Changing a minibinder against pyridoxal phosphate homeostasis protein

The target is pyridoxal phosphate homeostasis protein from the Terrabacteria group.

Target sequence: MLIFYLRGDLVSIAEKVAEVKKTLVGYDNVKLVAATKYLTIEQTKELVEAGITDLGENRTDLFLEKYNALKDYDINWHFFGVVQSRKVKDIANRISCLHSLDRLSIAMELDRRLTKPLDCFVQINISEESNKQGIPLSQTKKFIKSLAKCTNIRVIGLMCIGKLTCEEDVLHEEFAKMQKMQKEIQEMNLDYAPCHELSMGMSNDYLIALEHGATYIRLGRIFLE

Starting binder: MERIDLPPGVNYEAFSTTLKALLATQRFLKAARKAGASEETIRDAEELIKELTDFMYALGVTG

All structures and effects on binding described here come from computer predictions, not laboratory measurements.

Y57H changes a tyrosine in the binder's second helix that lies against the target's E129 and K132 and hydrogen bonds to both. The predicted consequence is that binding worsens. Histidine keeps the bond to E129 and still touches K132, but loses the bond to it, perhaps because its reach is shorter. The starting design remains the running best.

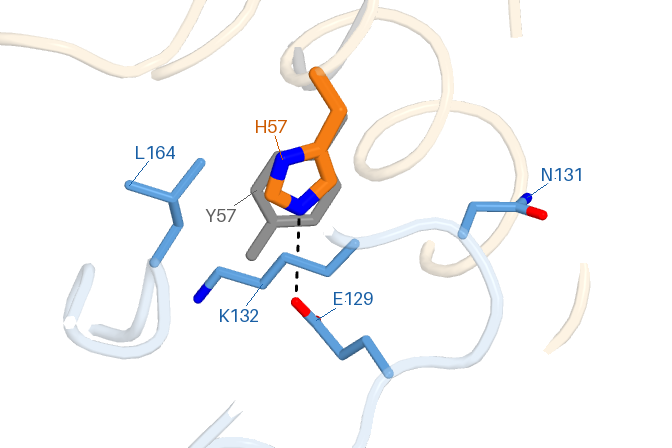
Y57H near target E129 and K132, with the old side chain gray, the new one orange and target residues blue. In every panel, a dashed line is a polar contact in that particular model; only those that persist from model to model count as bonds in the text.

L19F + T62I changes a first-helix leucine that grazes the target's N204 and R221, and a threonine in the binder's tail that rests on target N58 and F80. With this pair, the binder likely ranks above the running best. F19 settles against target L164 and N204, while I62 adds A35, K37, Y38 and E57 to the threonine's partners. Both larger, nonpolar side chains seem to fill available space, and both are carried forward.

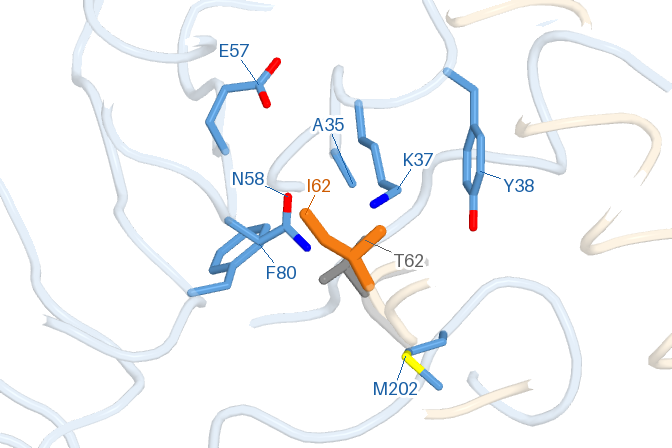
T62I among target A35, K37, Y38, E57, N58 and F80.

In R27M + I62M + G63S, the old R27 brushes target C166, I62 holds its broad patch, and the terminal G63 hydrogen bonds to the backbone of target S203, G220 and R221. The expectation is that this variant weakens binding. M62 keeps A35 and F80 but shifts toward target I161 and M202, and S63 loses the backbone bonds. Either could explain the drop, and the variant is set aside.

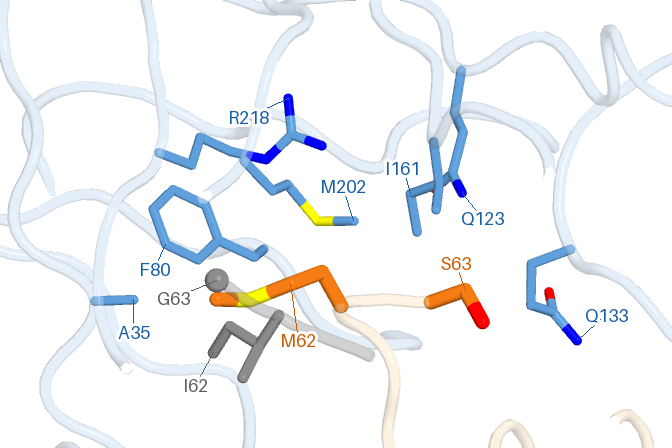
I62M and G63S near target A35, F80, Q123, I161 and M202.

R3W + L23V + G60W replaces an arginine near the target's like-charged R59, a leucine against target T165 and C166, and a glycine that skims target K37, Y38 and N58. Against the target, this makes for a far worse predicted binder. No reliable bound arrangement emerges, so contacts cannot explain the loss.

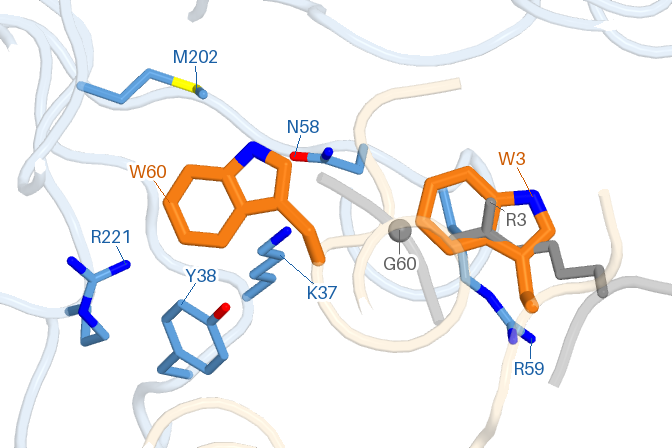
G60W and R3W with target K37, Y38, N58 and R59.

N11H concerns a first-helix asparagine that leans on the target's Y38. Modelled binding is enhanced by the change. Histidine touches target K37 as well as Y38, plausibly because its ring offers a broader face to the aromatic ring and the lysine's carbon chain. H11 joins F19 and I62 in the running best.

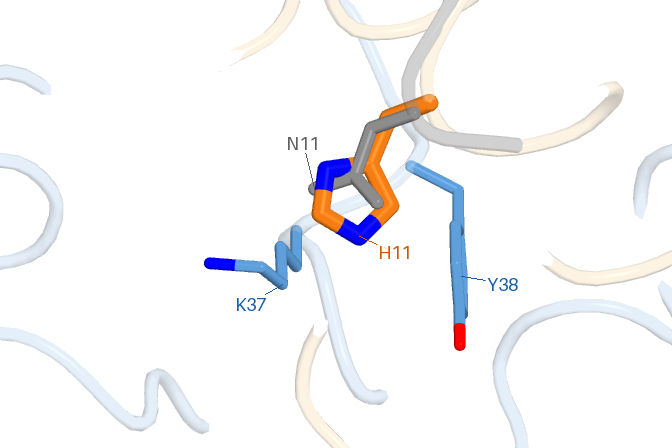
N11H beside target K37 and Y38.

V10E + V61P changes two valines: V10 has no lasting target contact, while V61 sits against the target's I161, L164 and M202. The pair makes computed binding far weaker. P61 leaves that hydrophobic patch and touches target N58 instead. Proline's restricted backbone may redirect the tail, though a contribution from E10, still without a partner, cannot be excluded.

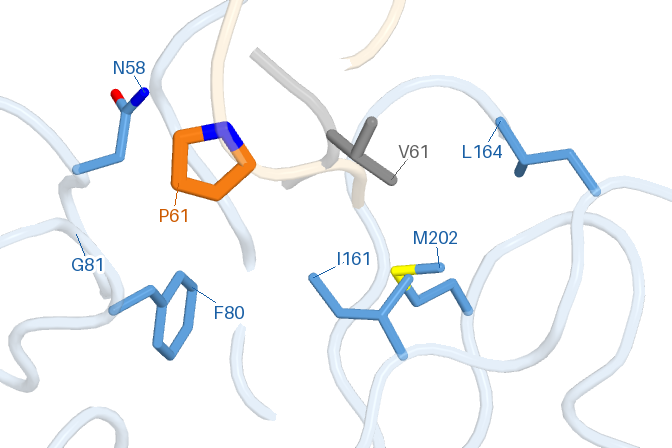
V61P with target N58, I161, L164 and M202.

F19L + I62S alters the ring lying against target L164, N204 and R221, and the isoleucine nestled around target K37, Y38 and F80. In the prediction, binding worsens sharply. L19 only grazes R221. S62 keeps F80 and hydrogen bonds to target N58 and, through its backbone, R218, but the new polar bonds apparently cannot repay the packing lost at the two sites.

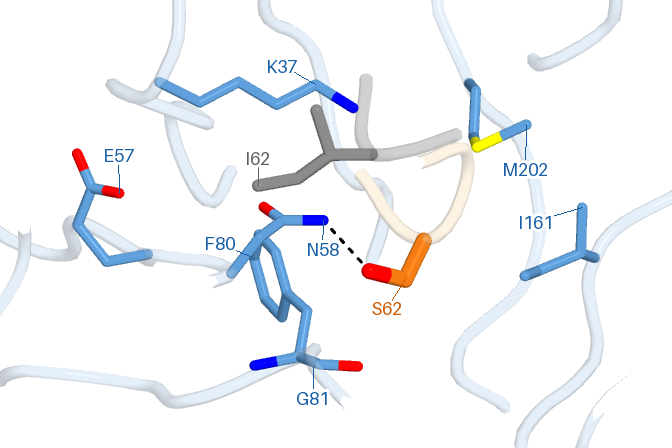
I62S near target K37, E57, N58 and F80.

M56L + V61P changes two neighbors of the target's L164, with V61 also reaching I161 and M202. With these changes, the binder likely falls below the running best. L56 still meets L164, whereas P61 retains only I161. As in the earlier proline variant, poorer coverage of this nonpolar patch is a reasonable suspect.

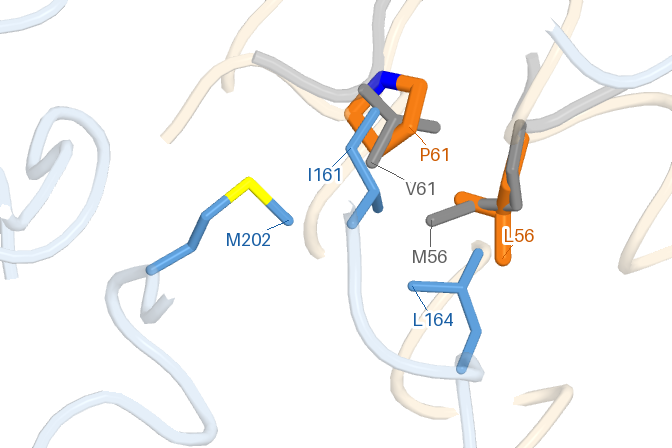
V61P and M56L beside target I161, L164 and M202.

In H11E + Y12F + G63I, the old H11 touches target K37 and Y38, Y12 touches target Y38, R221, L224 and E225, and G63 makes its backbone bonds. My reading of the prediction is that the trio greatly weakens binding. E11 gains a salt bridge to K37, but F12 loses E225 and I63 loses the glycine's hydrogen bonds. Serine lost them too, suggesting that a side chain keeps the binder's end from seating.

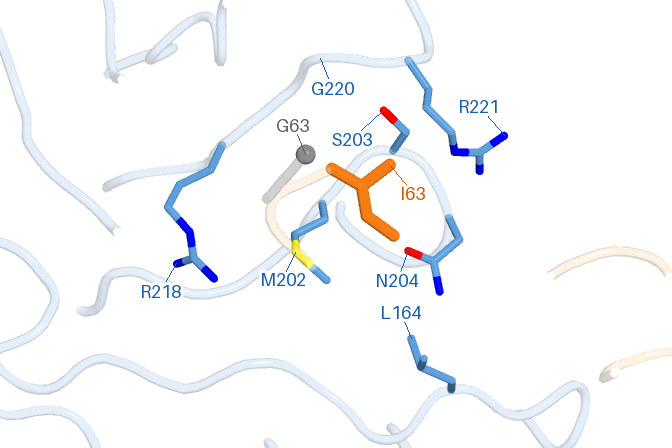
G63I near target S203, G220 and R221.

E13D + I62M changes a glutamate with no regular partner and the isoleucine that spans target A35, K37, Y38, E57, N58 and F80. Against the target, the result is expected to be a worse binder. D13 stays out of contact, and M62 holds only K37, N58 and F80. Methionine is hydrophobic too, so isoleucine's compact, branched shape may be what matters.

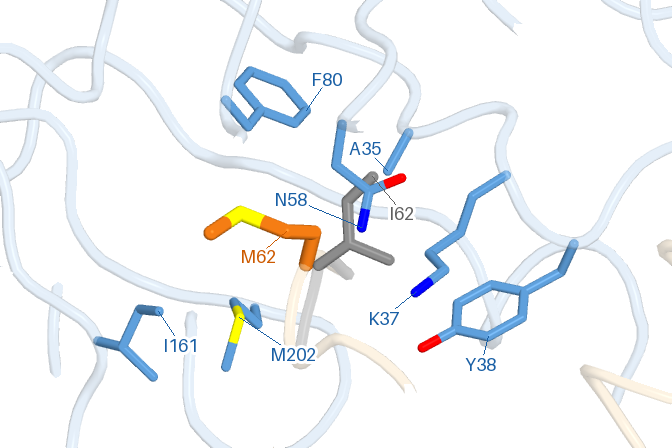
I62M among target A35, K37, Y38, N58 and F80.

L22M replaces a first-helix leucine resting on the target's L164. Predicted binding is diminished by it. M22 still touches L164, so the local contacts offer little explanation. A more flexible side chain may fit less snugly, or the accompanying shifts around the binder's T53 and Y57 may matter.

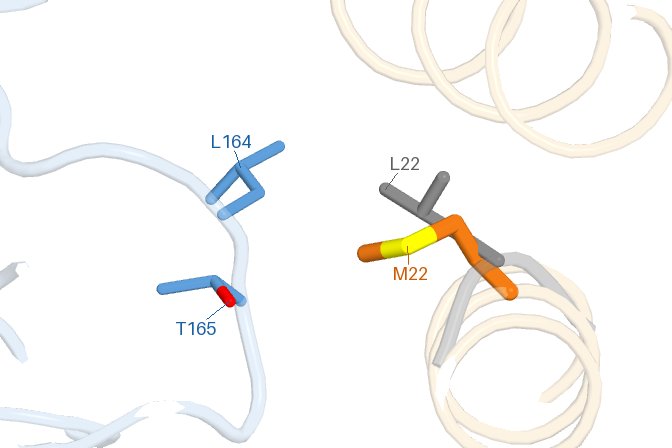
L22M beside target L164 and T165.

I62T returns the broadly packed tail isoleucine to the starting threonine. This makes modelled binding weaker. Of the isoleucine's target partners, T62 keeps only N58. Because nothing else is changed, this variant isolates a predicted benefit of I62. Both residues branch near the backbone, so the advantage probably comes from isoleucine's extra nonpolar bulk.

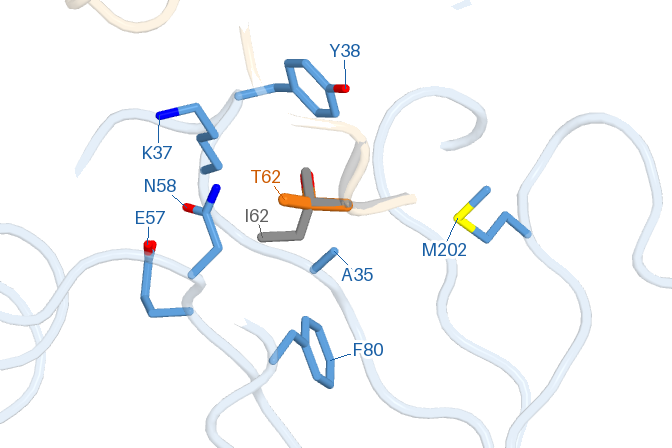
I62T with target A35, K37, Y38, E57, N58 and F80.

Y12H + F19L + T25V changes the tyrosine against target Y38, R221, L224 and E225, the phenylalanine against target L164, N204 and R221, and a threonine with no stable contact. The computed consequence is much poorer binding. H12 loses E225, L19 merely brushes N204 and R221, and V25 finds no partner. Shrinking both aromatic residues likely loosens the first helix's fit, though their shares cannot be separated.

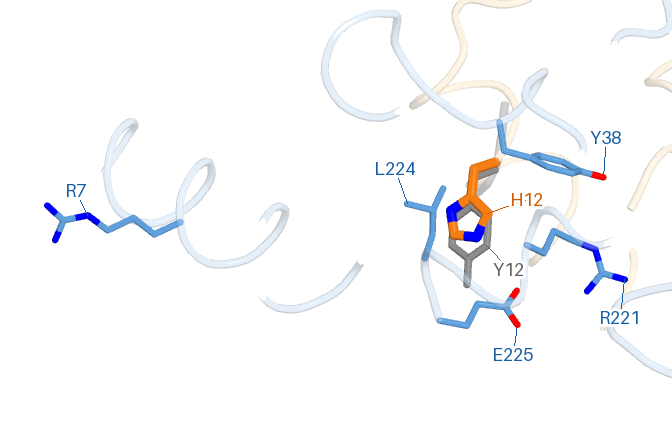
Y12H near target Y38, R221, L224 and E225.

E13Q + I62A again changes the unengaged glutamate and the isoleucine set among target K37, Y38, N58 and their neighbors. With this pair, the binder is expected to rank below the running best. Q13 remains unengaged, and A62 touches only K37. Alanine appears too small to span the site.

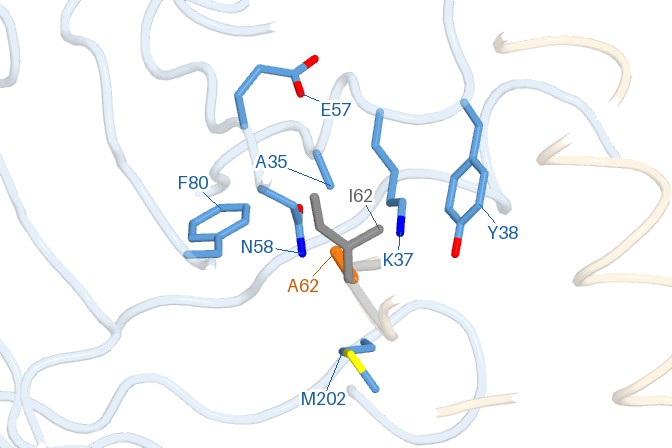
I62A among target A35, K37, Y38, E57, N58 and F80.

M56L, now alone, replaces the second-helix methionine that lies on the target's L164. The prediction is that it leaves binding about unchanged. Leucine meets the same residue, so either nonpolar side chain seems adequate, which points to proline as the liability in M56L + V61P. The running best keeps M56.

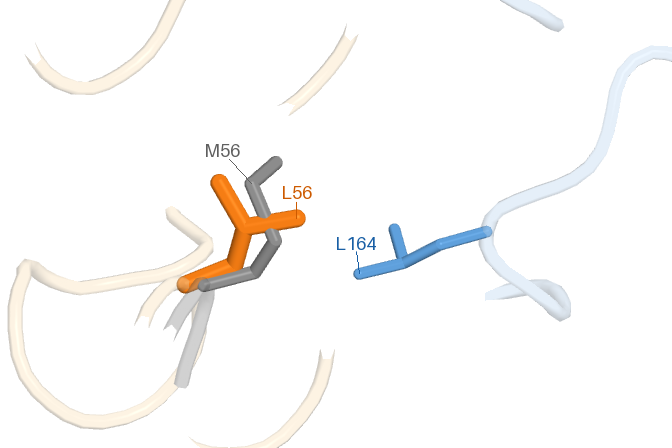
M56L beside target L164.

G9K + S16T + M56L changes a glycine that skims target Y38, a serine with no persistent contact, and the methionine on target L164. Against the target, this makes for a better predicted binder. K9 has no steady partner, T16 just reaches target R221, and L56 stays on L164. Nearby, the binder's H11 gains a hydrogen bond to Y38, its P8 trades Y38 for target L62, and its R3 no longer sits by target R59. Since M56L alone is neutral, the first-helix changes may help by adjusting how that end sits and easing charge repulsion. All three changes are kept.

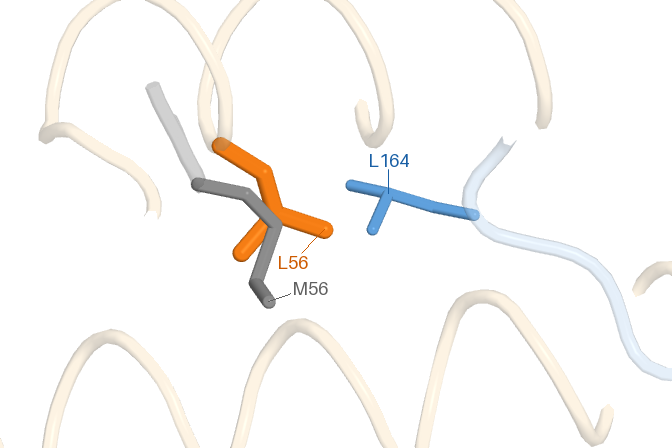
M56L next to target L164.

The overall best design is G9K + N11H + S16T + L19F + M56L + T62I. It is predicted to bind far better than the starting design, with a confidently modelled interface.

Final binder: MERIDLPPKVHYEAFTTTFKALLATQRFLKAARKAGASEETIRDAEELIKELTDFLYALGVIG

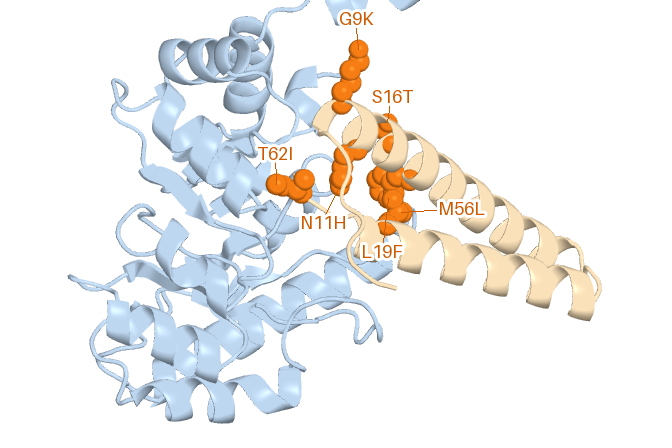
The whole final complex, with the target pale blue, the binder pale orange and side chains that differ from the start as orange spheres.

Against this target, the predictions favor a closely fitted tail. They prefer binder V61 on the target's I161, L164 and M202, binder I62 across the site from A35 and Y38 to N58 and F80, and binder G63 bonded to the backbone of S203, G220 and R221. Variants with proline at 61, a smaller, polar or unbranched residue at 62, or a side chain at 63 all fare worse, although only I62T tests one of these alone.

Along the binder's helices, the predictions favor rings: H11 against target K37 and Y38, Y57 reaching target E129 and K132, and, on evidence from combined changes, Y12 and F19 at their full size. The target's L164 suits nonpolar neighbors, with leucine preferred over methionine at binder position 22 and either accepted at 56. Polar links from binder D5, Q26, K30 and D54 to target R59, the L164 and C166 backbone, E167 and N131 complete the interface, but go untested. The trade to avoid is giving up close packing or the tail's backbone bonds, since a new hydrogen bond or salt bridge does not rescue predicted binding in the variants that do so.